# Interface edits in a minibinder designed against ResA

The target was the thiol-disulfide oxidoreductase ResA from Alteromonadaceae.

Target sequence: MRLYLLLLWLCVPATFAQPAPDFTLPSQGLPQHLTDLKGKVVYVDFWASWCPPCLRSFPWMNQMQDEFGDQLVIVAINVDADQAKKQAFLDANPANFVLVDDPNGEIAAQYDILGMPSSFLVDKSGEIRFAHQGFFNAKTEQYEQQIQSLINEAL

Starting binder sequence: MSKLKELLEKLEEEDPEVLKEAIKRAREQEVVDIEDLDEEEKKDYVVLALMSIAKYLGGYVFEPPGLTDEEIKEYAEKVFELIEEVKNE

This is the structural model for those sequences.
Amino acid sequence: MRLYLLLLWLCVPATFAQPAPDFTLPSQGLPQHLTDLKGKVVYVDFWASWCPPCLRSFPWMNQMQDEFGDQLVIVAINVDADQAKKQAFLDANPANFVLVDDPNGEIAAQYDILGMPSSFLVDKSGEIRFAHQGFFNAKTEQYEQQIQSLINEAL
Amino acid sequence: MSKLKELLEKLEEEDPEVLKEAIKRAREQEVVDIEDLDEEEKKDYVVLALMSIAKYLGGYVFEPPGLTDEEIKEYAEKVFELIEEVKNE
């Protein structure tokens, strides 16, 4: 009986972290990829110009990028096929974080997003630890605590 | 007509159990309590729920939802009823 209980205890399902799907980041030199950001916490956000909650998430993401500095990299991935609509949104809602274009939805499909906005917290090892659907003021304290907890983890 | 509206019109012709299953799958992700939302956020919640349902039924999430505020209000009552039904099962 004790041996079987120990075996069952060892077989308890662990939290299943998944490697974050890789993608190219904007760079001023050699190509950078999401996997080059290992050692930092990455907040991956999927957004669109037609997304009303994205109007609230952009100021919050600017605040998080400022607050956490070089320990956090926010990467906002745009799915608009119409680049003029994307640019109009950005002109009205400035971003201090990394912007990636996904006009064909190829990155979004790899992340299997369910709605807009969708976001993913990637730990220092490159694993997805949290996924969030939508953007709601009641949840922002929890999101910030999750960011801080991942920053506090040893690599 | 938007892809979301096309799917939602087909949904009204579909089996109610398909709607409940789509809601159950959408709720496997973290979802905020409706009681914590203001009126603008409730509209955002309804649109998110409809996009999630459409995604499970083979729809698209990368296009504008194409719903007016009035259409969102009409769907809100149905969405909240389905959520309560799923919670009580």
């Amino acid at each position: 009986m004790r041996l079987y209980l120990l075996l069952l205890w060892l077989c308890v399902p662990a939290t299943f972290a998944q490697p974050a799907p890789d993608f190219t980041l904007p760079s001023q030199g050699l190509p950078q990829h999401l996997t080059d950001l290992k050692g930092k916490v990455v907040y991956v956000d999927f957004w669109a110009s037609w997304c009303p909650p994205c109007l609230r998430s952009f100021p919050w993401m600017n605040q998080m990028q400022d607050e956490f500095g070089d320990q956090l990299v926010i990467v906002a991935i745009n799915v608009d096929a119409d680049q003029a609509k994307k640019q109009a949104f950005l002109d009205a809602n400035p971003a201090n974080f990394v912007l990636v274009d996904d006009p064909n939805g190829e990155i979004a499909a790899q992340y299997d997003i369910l709605g807009m906005p969708s976001s993913f917290l990637v730990d220092k090892s490159g694993e997805i630890r949290f996924a969030h659907q939508g953007f709601f003021n009641a949840k922002t304290e929890q999101y910030e605590q999750q960011i801080q907890s991942l920053i506090n983890e040893a690599l | 007509m938007s892809k979301l509206k096309e799917l939602l019109e087909k949904l009204e012709e579909e089996d109610p159990e398909v709607l409940k299953e789509a809601i159950k799958r959408a709720r496997e992700q973290e979802v905020v309590d409706i009681e914590d939302l203001d009126e603008e956020e409730k509209k955002d919640y309804v649109v998110l729920a409809l996009m999630s349902i459409a995604k499970y039924l083979g729809g698209y999430v990368f296009e504008p939802p194409g719903l007016t505020d009035e259409e969102i209000k009409e769907y809100a009552e149905k969405v909240f009823e389905l959520i309560e039904e799923v919670k009580n099962e």

All structures and effects described here are unverified predictions from a structural model, not measurements.

## V32->D/F62->A

In the binder's loops, V32 lay against target F136 and K139, and F62 against target G105, A108 and I113. The design was computed to be unfavorable, and the starting binder remained the template. D32 made no lasting contact and A62 only grazed target W50 and V79, suggesting a cost from lost nonpolar contact.

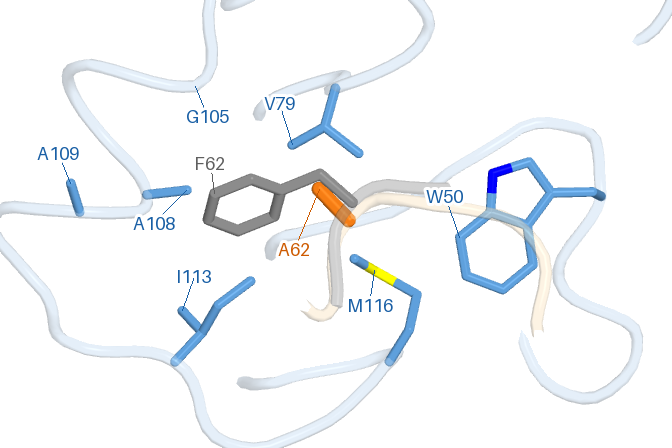
F62->A near target G105, A108 and I113, with the old side chain gray, the new one orange and target residues blue. Here and below, any dashes link polar atoms that lie close in one sampled model; a bond that most other predictions lack is treated as absent in the text.

## E30->Y/P64->L

Loop residue E30 had no persistent target contact, while P64 rested on target W50. The pair was computed to be strongly unfavorable and was dropped. No reliable binding pose emerged, leaving the cause unresolved.

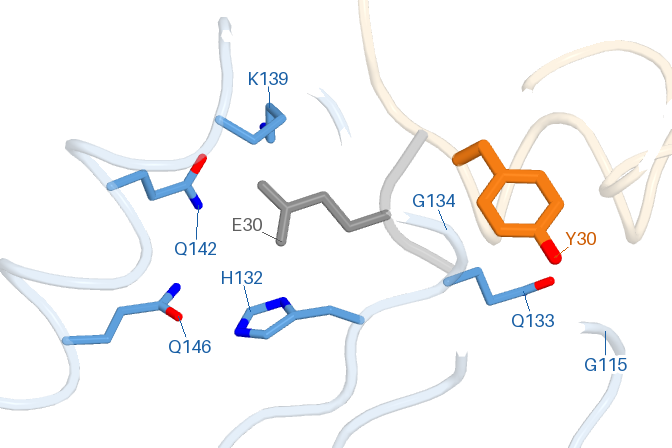
E30->Y, overlaid on the template pose, near target Q133 and K139.

## E30->M/D36->L/E40->N/E41->Q

Binder E41, in helix 3, formed a salt bridge with target R56, touched F136 and hydrogen-bonded to the N137 backbone. D36 brushed target A138; E30 and E40 were unengaged. Computed to be strongly unfavorable, the design was discarded. Its placement was uncertain, though removing four acidic groups may have weakened attraction to target R56 and K139.

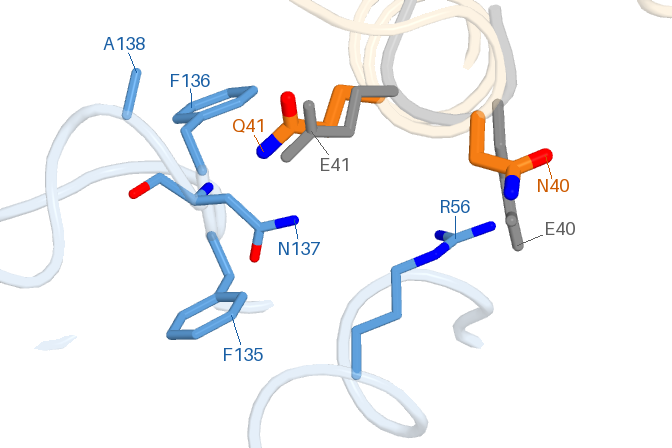
E41->Q/E40->N near target R56, F136 and N137.

## Q29->F/P65->Q

Loop residue Q29 contacted target L114 and Q133, and P65 contacted target W50. These edits were computed to be unfavorable and were not kept. F29 scarcely reached target Q133, Q65 left the tryptophan, and binder E41 lost its salt bridge. Any of these losses could have contributed.

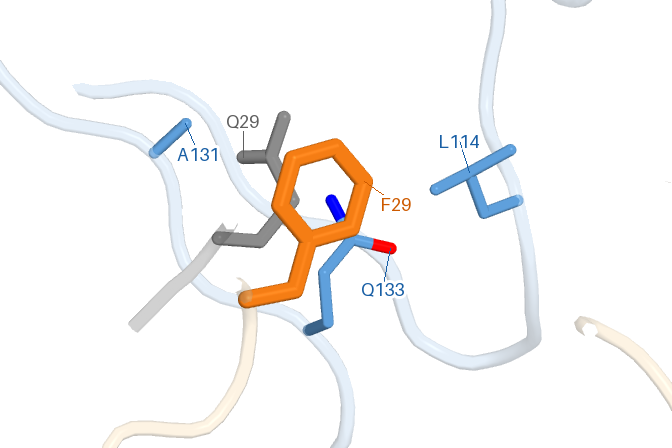
Q29->F near target L114 and Q133.

## K20->I/G59->D/V61->A/P64->R

Of these binder residues, only P64 had a stable partner, target W50. K20 lay in helix 2, the others in a loop. The combination was computed to be strongly unfavorable, so the template stood. Without a dependable pose, contacts could not explain the result.

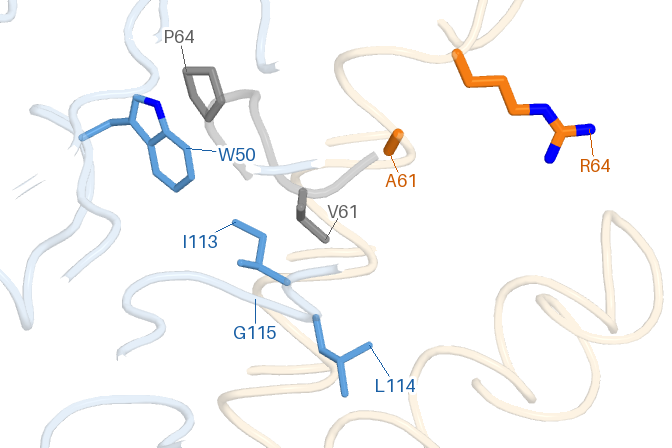
V61->A/P64->R, overlaid on the template pose, near target W50 and I113.

## E40->G/L48->F

In helix 3, E40 was unengaged and L48 sat against target G115, Q133 and F136. The design was computed to be neutral and was not adopted. The pose shifted, with F48 gaining target L114, M116 and G134 but leaving F136. The larger ring apparently traded one set of contacts for another.

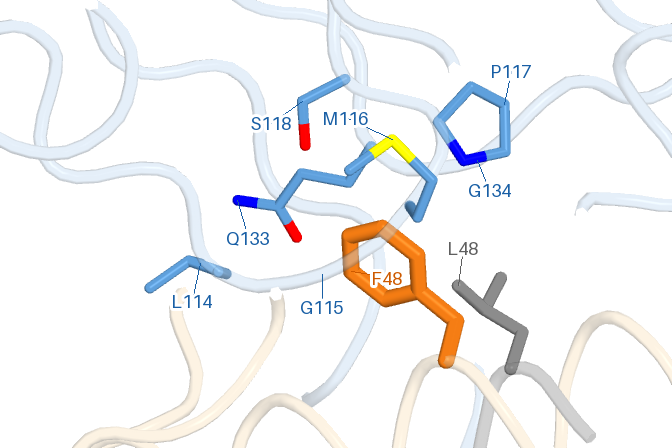
L48->F near target G115, M116 and Q133.

## M51->Q/Y60->F

M51, in helix 3, touched target W50 and G115, whereas loop residue Y60 had no regular partner. The pair was computed to be favorable and became the template. Q51 kept the G115 contact and hydrogen-bonded to the target M116 backbone, while F60 settled on target I113 through M116. Either the amide bond or burial of the less polar ring could have helped.

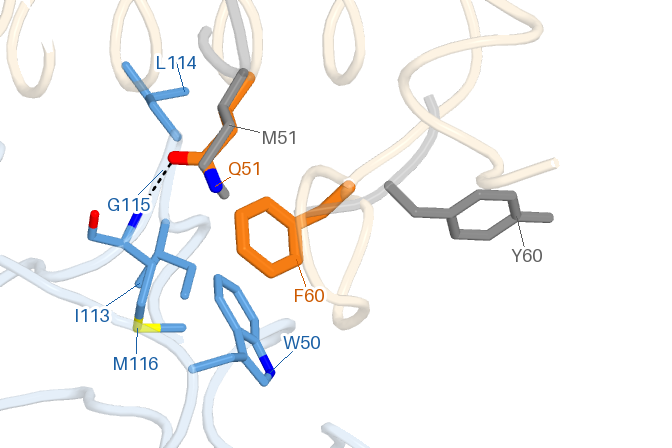
M51->Q/Y60->F near target W50 and I113 through M116.

## E28->L/P64->D

Both positions lay in binder loops, E28 without a stable contact and P64 against target W50. This design was computed to be strongly favorable and was carried forward. L28 remained unengaged and D64 stayed on W50. Binder V31 gained target F136 and K55 bonded to the target I113 backbone, while Q29 and E30 lost contacts. The edited residues' own contacts did not explain the gain; the loops may have settled differently.

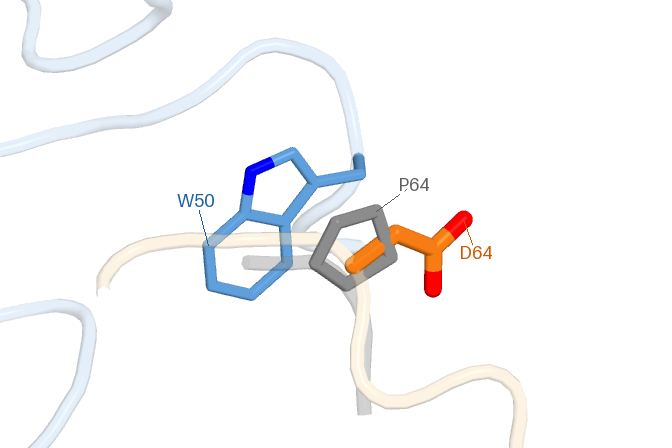
P64->D beside target W50.

## V31->I/Y45->F

Loop residue V31 touched target Q133 and F136, and Y45 in helix 3 also met F136. The edits were computed to be neutral, leaving the template unchanged. Those contacts persisted, and the I31 backbone bonded to target K139. The tyrosine hydroxyl appeared dispensable.

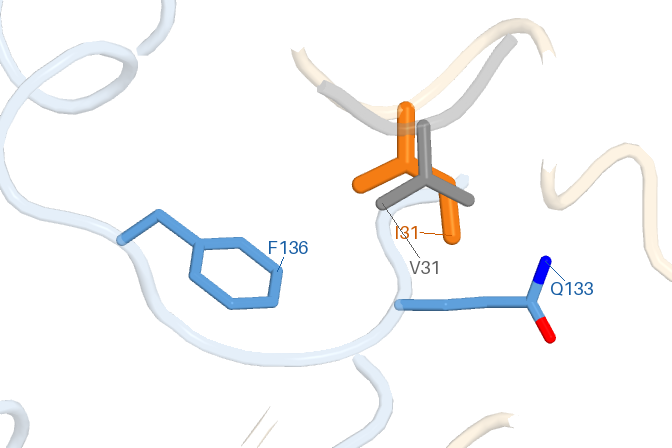
V31->I near target Q133 and F136.

## Q51->W/D64->V

Binder Q51 touched target G115 and bonded to the M116 backbone; D64 adjoined target W50. The outcome was computed to be strongly unfavorable, and neither edit was retained. W51 spread over target I113, L114 and G115 without that bond, while V64 still met W50. The indole's bulk or the lost charge at 64 may have been responsible.

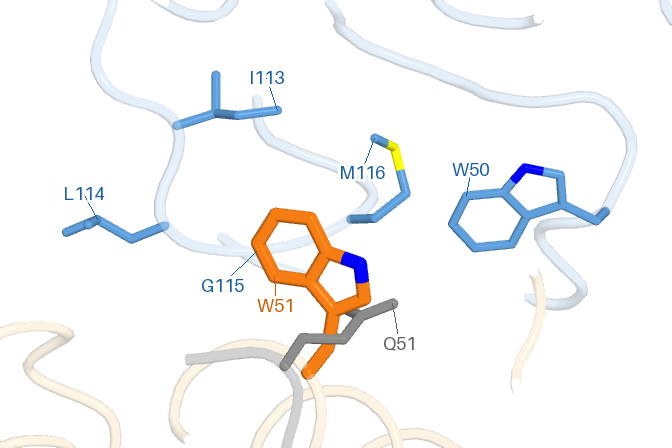
Q51->W near target I113 through M116.

## E21->K/Y45->F/S52->N/F62->G

Binder E21, in helix 2, was unengaged. Y45 touched target F136, S52 in helix 3 bonded to the target L114 backbone, and F62 covered target V79, G105, A108, I113 and M116. Together the edits were computed to be favorable and formed the next template.

K21 stayed free and F45 kept its contact. N52 bonded to both the target L114 backbone and Q133. G62 made only glancing contacts, but binder V61 now reached target I113 and L114, and R25 paired with target D112. These additions plausibly outweighed the lost ring, although no edit was isolated.

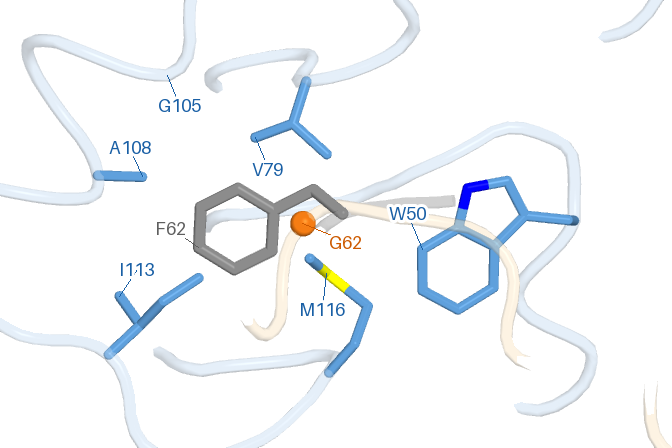
F62->G near target V79, I113 and M116.

## N52->K/D64->R

Binder N52 bridged target L114 and Q133, and D64 lay on target W50. The basic replacements were computed to be strongly unfavorable and were set aside. K52 held only Q133, while R64, still on W50, approached target K85. Binder Q51 and R25 also lost their contacts. Charge repulsion and lost backbone bonds were likely contributors.

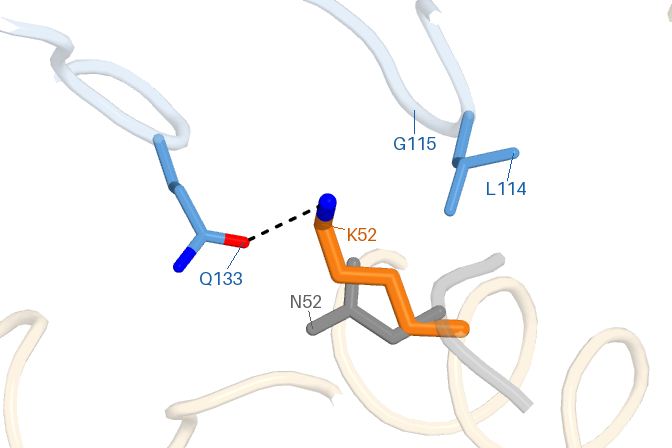
N52->K near target L114 and Q133.

## L48->A/V61->A

Binder L48 contacted target G115, Q133 and F136, while V61 contacted target I113, L114 and G115. Shortening both was computed to be strongly unfavorable, and the template was retained. A48 only skimmed Q133, A61 lost G115, and binder A26, D36 and E41 each lost a contact. Alanine probably left the center of the interface underfilled.

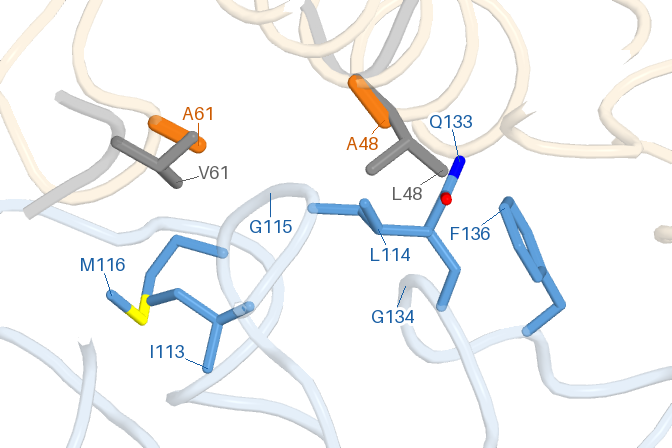
L48->A/V61->A near target I113, G115, Q133 and F136.

## D36->K/E41->I/L48->F/F60->M

Binder D36 touched target A138, E41 engaged target F136 and the N137 backbone, and L48 met target G115, Q133 and F136. F60 by now only brushed target G105. The set was computed to be strongly unfavorable and went no further. No trustworthy pose was obtained. Since F48 had been tolerated earlier, the other edits were more suspect, particularly loss of the E41 carboxylate.

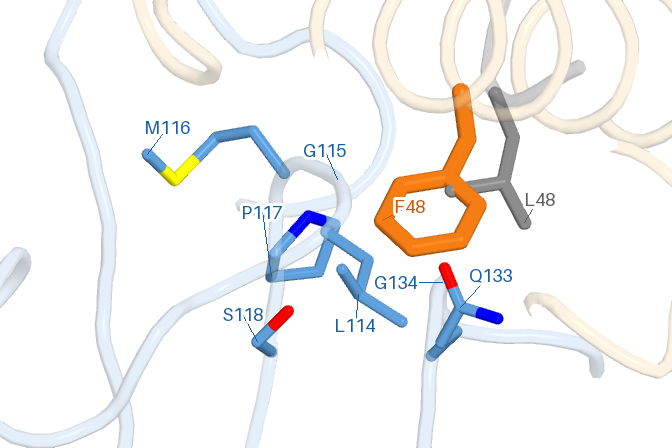
L48->F, overlaid on the template pose, near target G115 and Q133.

## E40->D/D64->P

Binder E40 had no fixed partner, and D64 flanked target W50. This pair was computed to be strongly unfavorable and was not taken up. D40 remained free and P64 touched W50, but binder P65 lost W50 and V61 lost target I113, despite new contacts from N52 and E63. With the edit at 40 conservative and unengaged, aspartate at 64 seemed important, perhaps for loop shape or attraction to target K85.

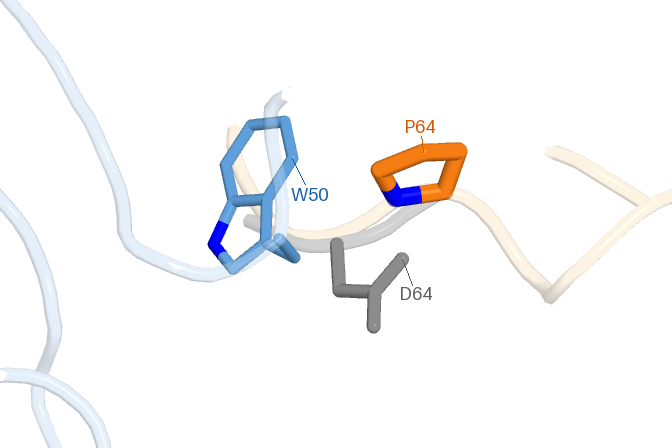
D64->P beside target W50.

## V32->R/Q51->L

Binder V32 rested against target F136 and K139, while Q51 touched target G115 and bonded to the M116 backbone. The design was computed to be neutral, so the template stayed. R32 disengaged, and L51 contacted target W50, G115 and M116. Nonpolar contact apparently could substitute for the hydrogen bond.

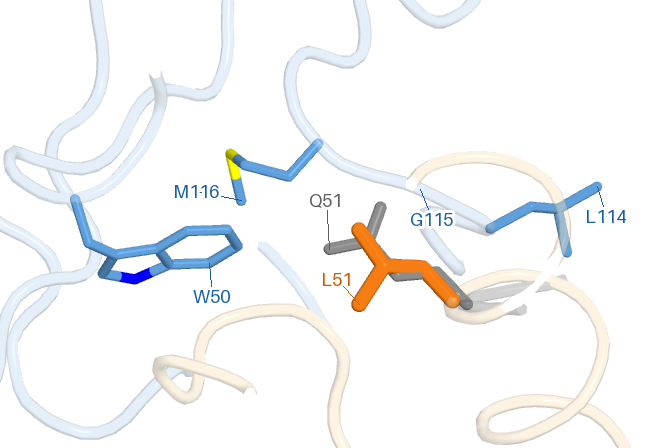
Q51->L near target W50, G115 and M116.

## R25->D/V31->G/F45->H/N52->V

Binder R25, in helix 2, paired with target D112. V31 and F45 touched target F136, and N52 bonded to target L114 and Q133. The edits were computed to be unfavorable and were left out. D25 lost the salt bridge, G31 offered only a backbone bond to target K139, H45 stayed on F136, and V52 touched L114 without hydrogen bonding. The penalty probably reflected several losses.

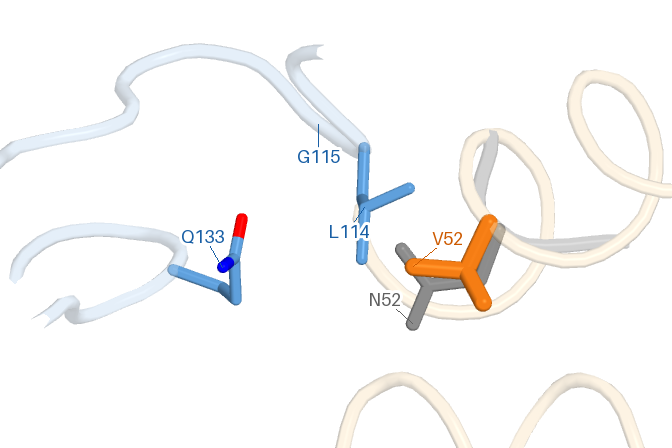
N52->V near target L114 and Q133.

## Final design and target preferences

The best design carried E21->K/E28->L/Y45->F/M51->Q/S52->N/Y60->F/F62->G/P64->D. It was computed to be strongly favorable relative to the start, with a confidently predicted interface.

Final binder sequence: MSKLKELLEKLEEEDPEVLKKAIKRARLQEVVDIEDLDEEEKKDFVVLALQNIAKYLGGFVGEDPGLTDEEIKEYAEKVFELIEEVKNE

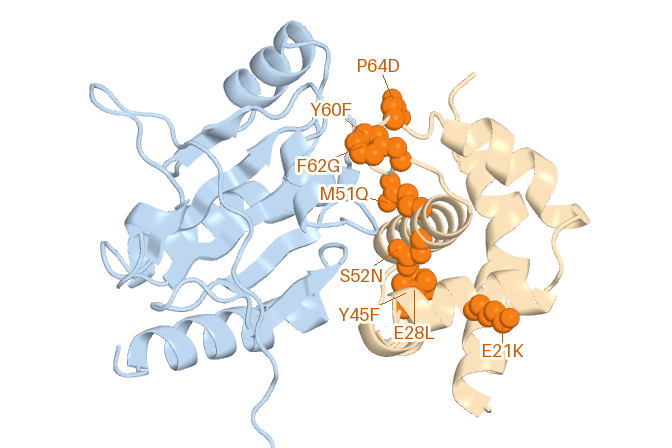
The final complex, with the target pale blue, the binder pale orange and side chains differing from the start as orange spheres.

The predictions favored nonpolar cover for target F136, supplied by binder V31, V32, L37, F45 and L48, and for target I113 through G115, supplied by L48 and V61. Among those tried, binder 51 suited glutamine or leucine, and 52 suited asparagine, which bridged the target L114 backbone and Q133.

Around this center, the preferred design placed basic R25 and K55 opposite target D112, acidic D44 opposite target R56, and E41 at the target N137 backbone. Binder D64 and P65 lay against target W50, and every design replacing that aspartate fared much worse.

The predictions argued against paired alanines at binder 48 and 61, tryptophan at 51, basic residues at 52 and 64, and removing the acid at 41. Because edits always came in groups, these single-position preferences remained inferences.